Interviewer: The target is an anti-sigma factor antagonist from Saccharothrix, and the binder is a nanobody.

Target sequence: MVDPVAGVTATITLHRSVSVVVVRGEVDAATVPVVHTALSAELDRHPRRLVVDLTGVEFIDPTGLRLLADTTQRGERSGTAVAVSASHLAVLRPMRLTGLDQAMTVRGSVDEAVTELLARRSG

Starting design: EVQLVESGGGLVQAGGSLRLFCAASGFVPPFILTAWLRQAPGKRREWVALINSDGETAYADSVKDRFTISRDNAKNTVSLQMNSLKPEDTAIYFCARLLPDLDVLWGQGTQVTVSS

Here is the predicted structure of the unmutated complex.
């Protein structure tokens, strides 16, 4: 269910037993708190694997890019392998130009991101 | 505290050109990315043009081939050349800069108005 108040929704689900935070809408300075809350809640559970699903996101600004970088760094510190799924050029181009697509795992779909995380050795 | 300051906005007739500048008020650390974004009345904010520290660029499809983002390394400024302006380009234009420590600097915005 979409929460229209923030212009973005962030919901937690499972895909093949991997935690997925599904984001829809736009990720910018006004909406980042919604996404940050969902990501923090899931990271606090210390899952082995987390996918941040941005395939429903059609815009991300620099504040959103910061959130993605912070989320990945937090996962590294806490032992959570984090991947991002994204397909829109308005998301992929800023990630490429910042080098974030080299610093984090990015795949074109949730299933591909989950497959990548499951292929890594546990511990 | 370092702030970004946009300049160069104004009123222009359709088909005309403007050049926007994004400069810092003080010491400017190296940036990962500088972006121009815009917000038209009643519409969501959108990115317009991006440039990274290597000089690579990207543009929204709606402005491609009309707008050019560039960096002046000597002045550590970023500019946006806007040609063939349309009434649909009317918006407040903002610059933002992502720094290596992931901090984000924002400007206050400059108005661009394109009359038909």
């Amino acid at each position: 269910m979409v929460d229209p108040v923030a212009g973005v929704t962030a919901t937690i689900t499972l895909h093949r037993s991997v935690s997925v935070v599904v984001v829809r809408g736009e990720v910018d300075a006004a909406t980042v708190p919604v996404v940050h809350t969902a990501l923090s809640a899931e990271l606090d559970r210390h899952p082995r694997r987390l996918v941040v699903d941005l395939t429903g996101v059609e815009f991300i600004d620099p504040t959103g890019l910061r959130l993605l970088a912070d989320t990945t760094q937090r996962g590294e510190r806490s032992g959570t392998a984090v991947a991002v799924s994204a397909s829109h050029l308005a998301v992929l181009r800023p990630m490429r130009l910042t080098g974030l697509d080299q610093a984090m795992t990015v795949r074109g779909s949730v299933d591909e991101a989950v497959t990548e995380l499951l292929a890594r050795r546990s511990g | 505290e370092v702030q970004l300051v946009e300049s160069g906005g104004g009123l222009v007739q359709a088909g005309g050109s403007l050049r926007l500048f994004c400069a810092a008020s003080g010491f400017v650390p190296p940036f990962i990315l500088t972006a121009w974004l815009r917000q038209a009345p009643g519409k969501r904010r959108e990115w317009v043009a991006l440039i990274n520290s290597d000089g690579e660029t990207a543009y929204a499809d709606s402005v491609k081939d009309r707008f050019t983002i560039s960096r002046d390394n000597a002045k550590n400024t970023v500019s946006l050349q806007m040609n063939s302006l349309k009434p649909e380009d009317t918006a407040i234009y903002f610059c933002a800069r992502l720094l290596p420590d992931l901090d984000v600097l924002w400007g206050q915005g400059t108005q661009v108005t394109v009359s038909s």

How does the starting design sit?

Designer: Every structure here is modeled, and every verdict on binding is a prediction drawn from that model, not a measurement. Numbering is sequential along each chain, with no antibody scheme.

The binder mainly covers two helical stretches. On one, its Ile32, Leu33 and Leu50 meet a patch formed by target Pro94, Leu97 and Thr98, while its Glu56 and Asp61 form salt bridges with target Arg96 and Arg93. On the other, CDR3 gathers around target Pro62 and Arg66. The framework contributes too: Leu37 and Trp47 lie against target Phe59, and Arg44 pairs with target Glu26.

Interviewer: Taking that as the reference, what do Val28Thr and Ile32Leu do?

Designer: Computed binding goes up, and this design becomes the reference. In CDR1, position 28 has no stable target contact either way, and Leu32 only grazes target Leu97 and Thr98, where isoleucine rested against Thr98. These contacts don't explain the gain, and neither edit can be credited alone.

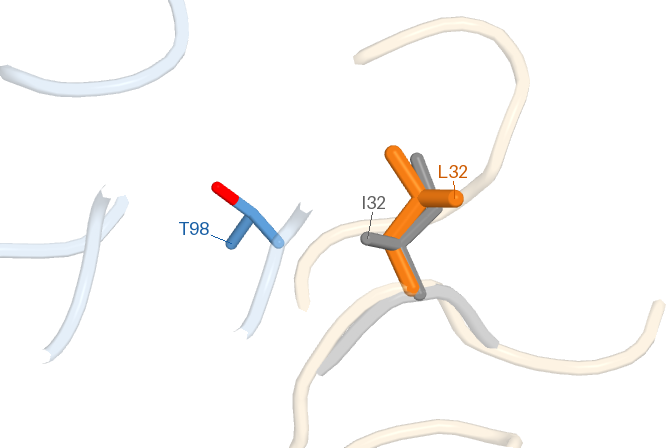
Binder edit Ile32Leu beside target Thr98, with the old side chain gray, the new one orange and the target blue. Each close-up shows one of several predicted models, with close polar atoms joined by dashes; the text goes by what most predictions agree on, which may be fewer bonds.

Interviewer: What about Asp103Asn in CDR3?

Designer: Computed binding stays about level, so the reference stands. The salt bridge to target Arg66 fades to a faint contact, while binder Trp106 gains a hydrogen bond to target Thr63. The charge pair seems dispensable, or its loss is offset.

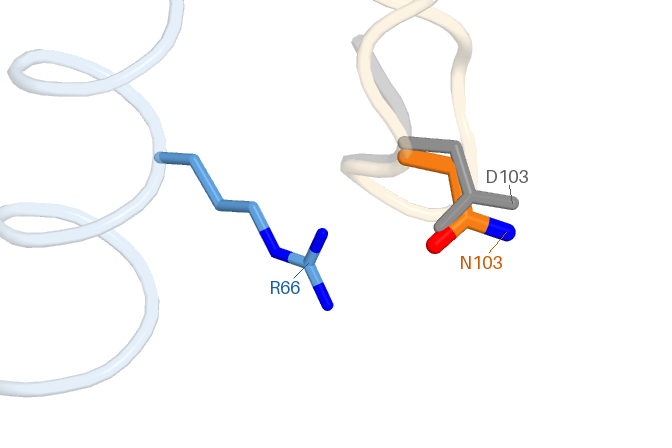
Asp103Asn beside target Arg66.

Interviewer: And Thr57Phe with Ala58Glu, in CDR2?

Designer: There is little change in computed binding, and neither is kept. Position 57 only brushes target Leu97 with either side chain. Glu58 keeps alanine's contacts and adds salt bridges to target Arg93 and Arg96, but binder Leu102 loses its backbone hydrogen bond to target Arg66. Exposed charge pairs may gain little, since both partners must shed water.

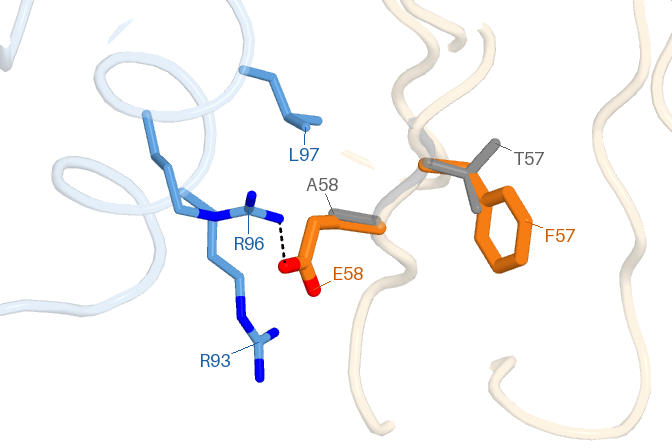
Ala58Glu and Thr57Phe with target Arg93, Arg96 and Leu97.

Interviewer: How do Glu56Trp and Leu98Ser fare?

Designer: Computed binding goes down sharply, and the reference stays. In the reference, Glu56 in CDR2 pairs with target Arg96, and Leu98 in CDR3 lightly touches target Pro62, Leu65, Arg66 and Thr98. The new design cannot be placed reliably, so its contacts are unknown. The lost charge, the added bulk or the missing leucine could each matter.

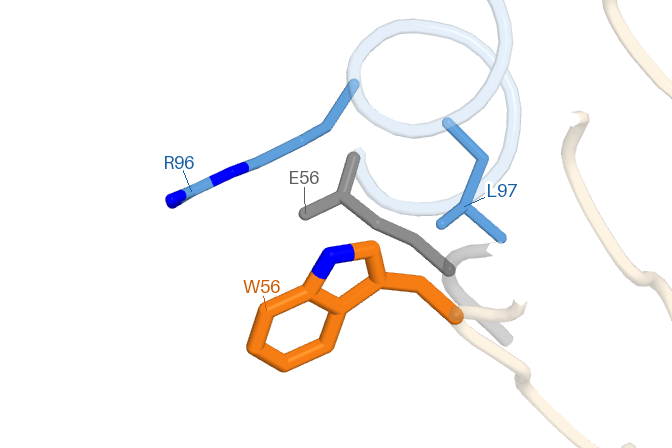
Glu56Trp with target Arg96 and Leu97.

Interviewer: What does Leu33Phe do in CDR1?

Designer: It takes computed binding down, so leucine stays. Leucine rests against target Leu97 and Thr98, whereas the ring trades Leu97 for Pro62. Binder Trp47, Asn52 and Ala58 lose packing against target Ala90, Leu97 and Arg93, respectively. Despite new contacts with target Leu65 and Thr63, the larger side chain seems to disturb the fit.

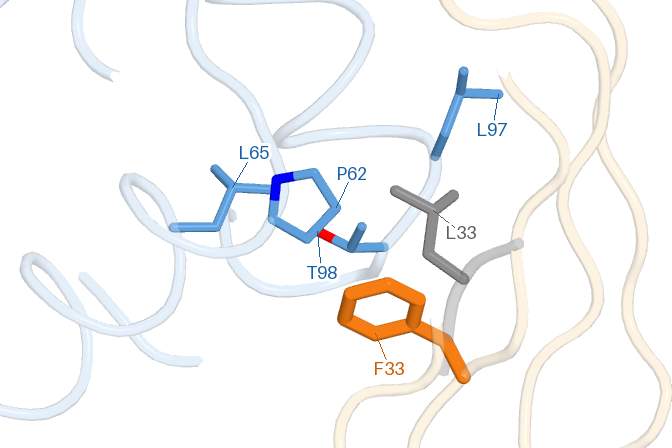
Leu33Phe among target Pro62, Leu65, Leu97 and Thr98.

Interviewer: What about Ser53Gly with Asp101Asn?

Designer: Computed binding goes up, and both enter the reference. Neither position, in CDR2 and CDR3 respectively, holds a lasting target contact before or after. Binder Trp106 gains a hydrogen bond to target Thr63, and binder Ala58 loses its packing against target Arg93. An effect on loop shape is plausible, but the edits can't be separated.

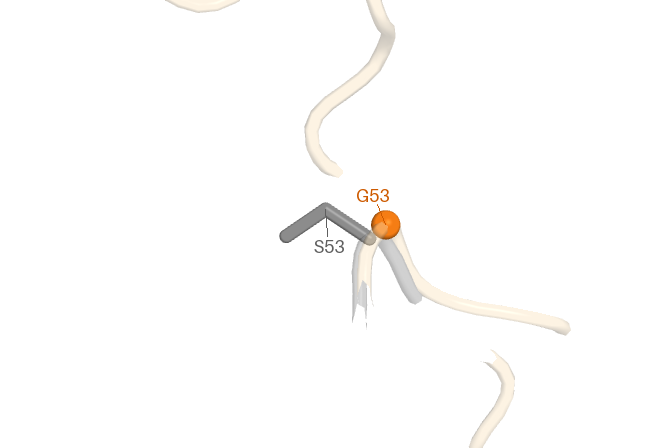
Ser53Gly, with no target residue near enough to draw.

Interviewer: And Glu56Gly with Leu98Lys?

Designer: Computed binding falls a long way, and both are discarded. No dependable arrangement of the complex emerges. Glycine cannot make the salt bridge to target Arg96, and lysine would bring positive charge near target Leu65 and Arg66. Either might be responsible.

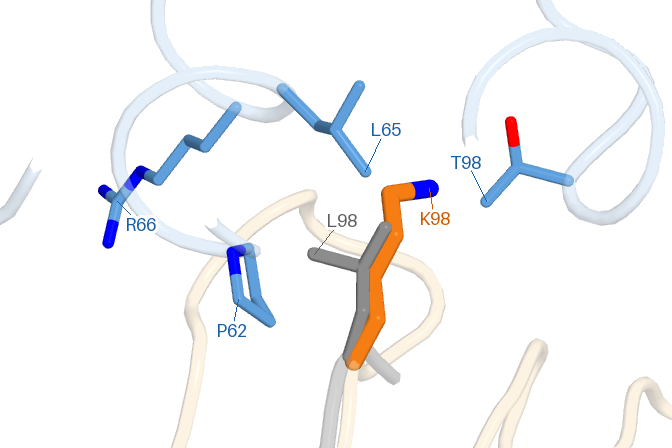
Leu98Lys laid onto the earlier design's pose, with target Pro62, Leu65, Arg66 and Thr98.

Interviewer: How does Leu50Phe fare in CDR2?

Designer: Computed binding goes down, leaving the reference as it is. Both side chains lie against target Pro94 and Leu97, so the contacts don't reveal why. A flat, rigid ring may fit that surface less well than branched leucine.

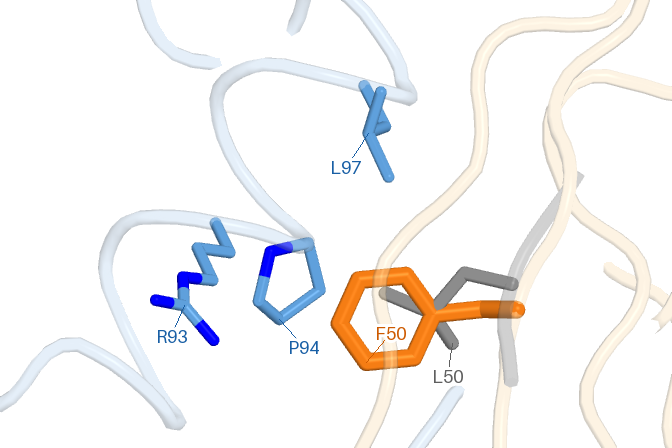
Leu50Phe with target Arg93, Pro94 and Leu97.

Interviewer: What comes of Leu33Val with Leu98Phe?

Designer: The pair lowers computed binding and isn't kept. The shorter Val33 retains target Thr98 but loses Leu97. Binder Phe98 presses against target Pro62, Leu65 and Thr98, which leucine only skimmed. Elsewhere, contacts with target Arg93 are gained, but binder Trp47 loses its hold on target Ala90, and binder Ala96 its packing against target Pro62. Either edit could carry the cost.

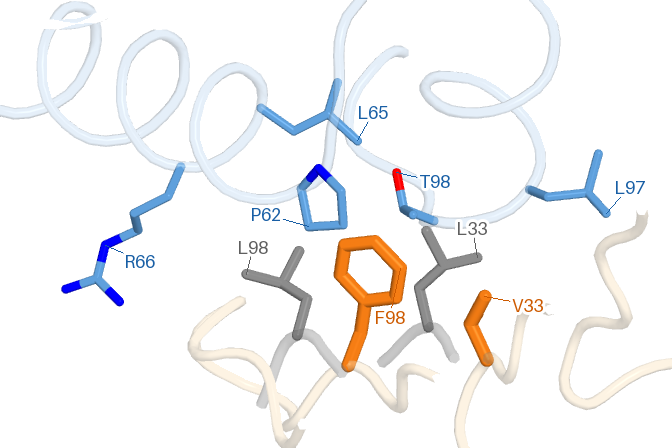
Leu98Phe and Leu33Val with target Pro62, Leu65, Arg66, Leu97 and Thr98.

Interviewer: And Asn101Asp with Asp103Asn?

Designer: Computed binding holds roughly steady, so the reference remains. Position 101 still has no regular partner, while Asn103 replaces the salt bridge to target Arg66 with a hydrogen bond. Binder Leu50 also picks up target Arg93. Again, position 103 seems not to need a charge.

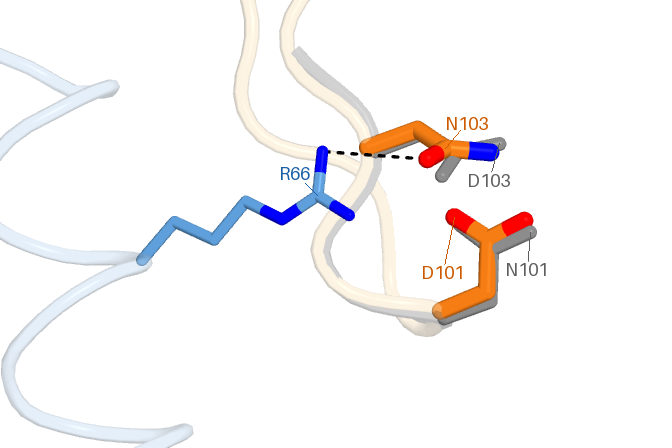
Asp103Asn and Asn101Asp with target Arg66.

Interviewer: What does Val104Leu do in CDR3?

Designer: Computed binding goes down, and valine stays. Valine sits against target Pro62 and Arg66, while leucine meets Pro62 and Thr63. Despite some gains elsewhere, binder Leu37 and Ala96 lose packing against target Phe59 and Pro62, and binder Asp103 loses its salt bridge. That suggests little room for a longer side chain.

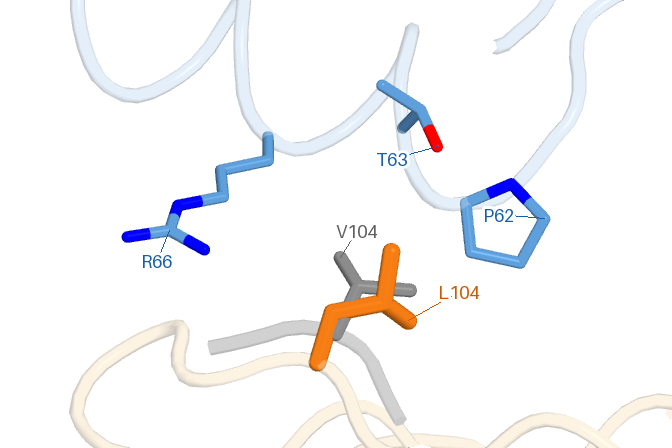
Val104Leu with target Pro62, Thr63 and Arg66.

Interviewer: And Val104Phe?

Designer: It sends computed binding far down and is dropped. The ring keeps valine's partners and adds target Thr63, but binder Trp106 loses its contact with target Asp61 and its hydrogen bond to Thr63. Binder Ala96 again loses target Pro62. The ring probably crowds its neighbors.

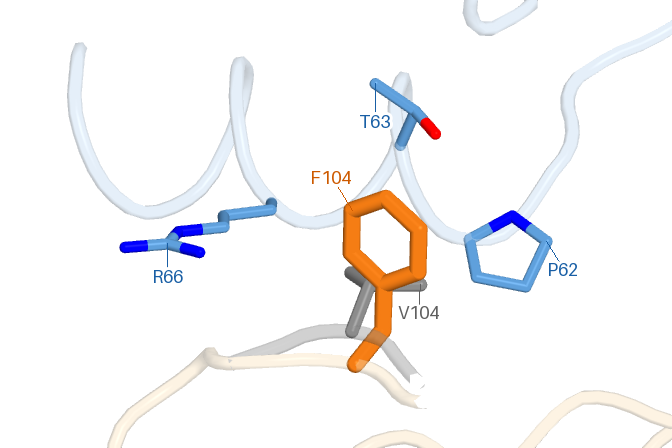
Val104Phe with target Pro62, Thr63 and Arg66.

Interviewer: What about Pro100Thr in CDR3?

Designer: Computed binding goes up, making this the reference. Neither residue contacts the target consistently, and binder Asp103 loses its salt bridge to target Arg66, so the contacts don't account for the gain. Removing proline's backbone constraint may let the loop settle differently.

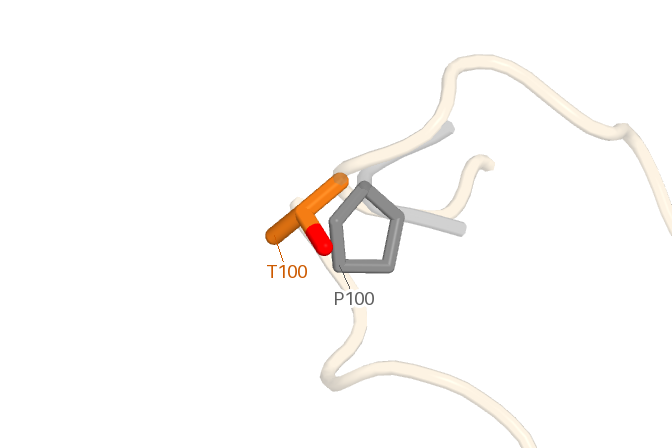
Pro100Thr, with no target residue near enough to draw.

Interviewer: How does Leu33Phe fare on this reference?

Designer: Computed binding drops steeply, so leucine remains. The ring gives up target Leu97, keeps Thr98 and reaches Pro62 and Leu65. Binder Trp47 loses its hydrogen bond to the backbone of target Ala90. As before, the new contacts seem a poor exchange.

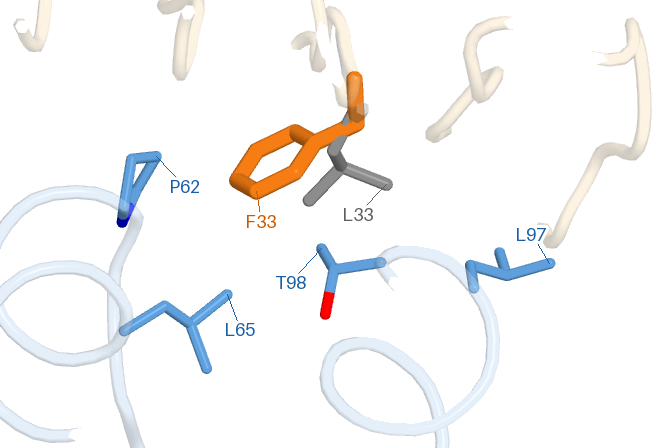
Leu33Phe with target Pro62, Leu65, Leu97 and Thr98.

Interviewer: And Leu33Trp with Ala96Gly?

Designer: Computed binding goes down by a large margin, and neither is kept. Tryptophan also leaves target Leu97, spreading over Asp61, Pro62, Leu65 and Thr98, and binder Trp47 loses the same hydrogen bond. In CDR3, Gly96 hardly reaches target Pro62, which alanine sat against. The pattern resembles Leu33Phe, though glycine may contribute.

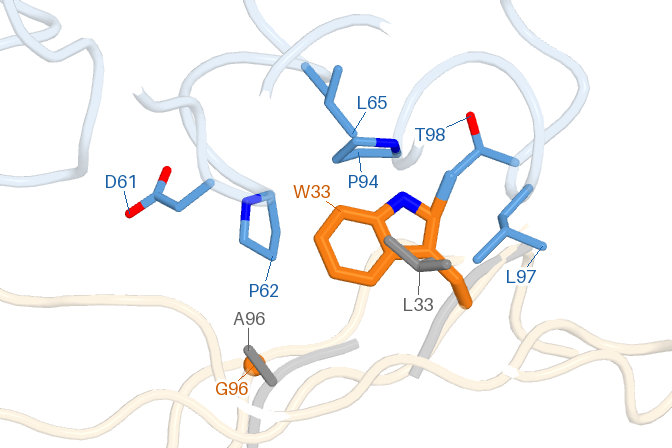
Leu33Trp and Ala96Gly with target Asp61, Pro62, Leu65, Pro94, Leu97 and Thr98.

Interviewer: What do Leu98Ile and Val104Gln do?

Designer: They bring computed binding down, so the reference holds. Binder Leu98 now leans on target Arg66, whereas isoleucine meets Pro62 instead. Gln104 keeps target Pro62 and hydrogen-bonds to Thr63, but also leaves Arg66. Among other shifts, binder Leu102 trades target Ala69 for Arg66 and Leu100, and binder Trp47 loses its bond to target Ala90. Altered packing around the arginine may matter, but neither edit is isolated.

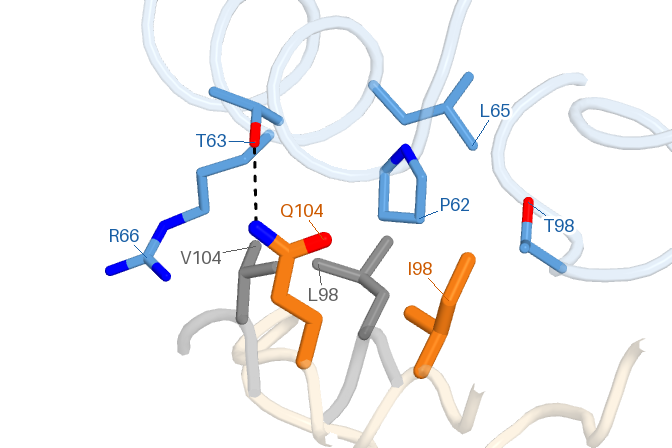
Leu98Ile and Val104Gln with target Pro62, Thr63, Leu65, Arg66 and Thr98.

Interviewer: Which design is best overall?

Designer: The one carrying Val28Thr, Ile32Leu, Ser53Gly, Pro100Thr and Asp101Asn. Its computed binding is far above the starting design's, and its interface is predicted with confidence.

Final design: EVQLVESGGGLVQAGGSLRLFCAASGFTPPFLLTAWLRQAPGKRREWVALINGDGETAYADSVKDRFTISRDNAKNTVSLQMNSLKPEDTAIYFCARLLTNLDVLWGQGTQVTVSS

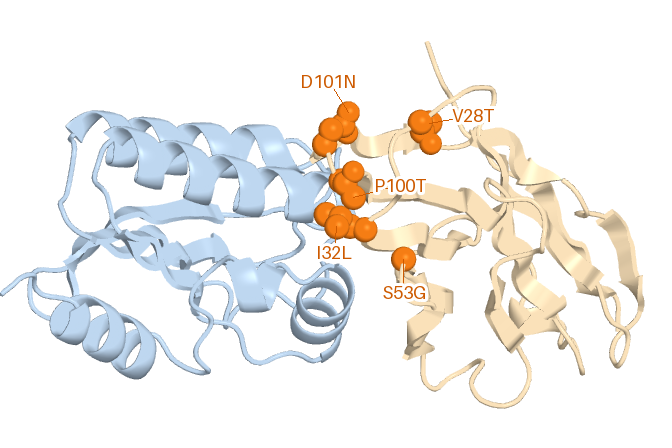
The whole final complex, with the target pale blue, the binder pale orange and the side chains that differ from the start as orange spheres.

Interviewer: So what does this target want from a binder?

Designer: The predictions favor nonpolar side chains of closely matched size: binder Leu33 against target Leu97 and Thr98, Leu50 against target Pro94 and Leu97, and Val104 against target Pro62 and Arg66. In the favored design, framework Trp47 and Trp106 add broad packing and hydrogen bonds, Leu37 covers target Phe59, and Arg44 pairs with target Glu26. Keeping binder Glu56, Ala96 and Leu98 looks prudent, though none is edited alone.

They favor avoiding aromatic rings at binder positions 33, 50 and 104, and even leucine at 104. Extra salt bridges from position 58 show no net benefit, and the one from 103 appears optional. The predicted gains come from loop positions with little or no direct contact, so the favored approach is to preserve the central fit and vary the loops around it.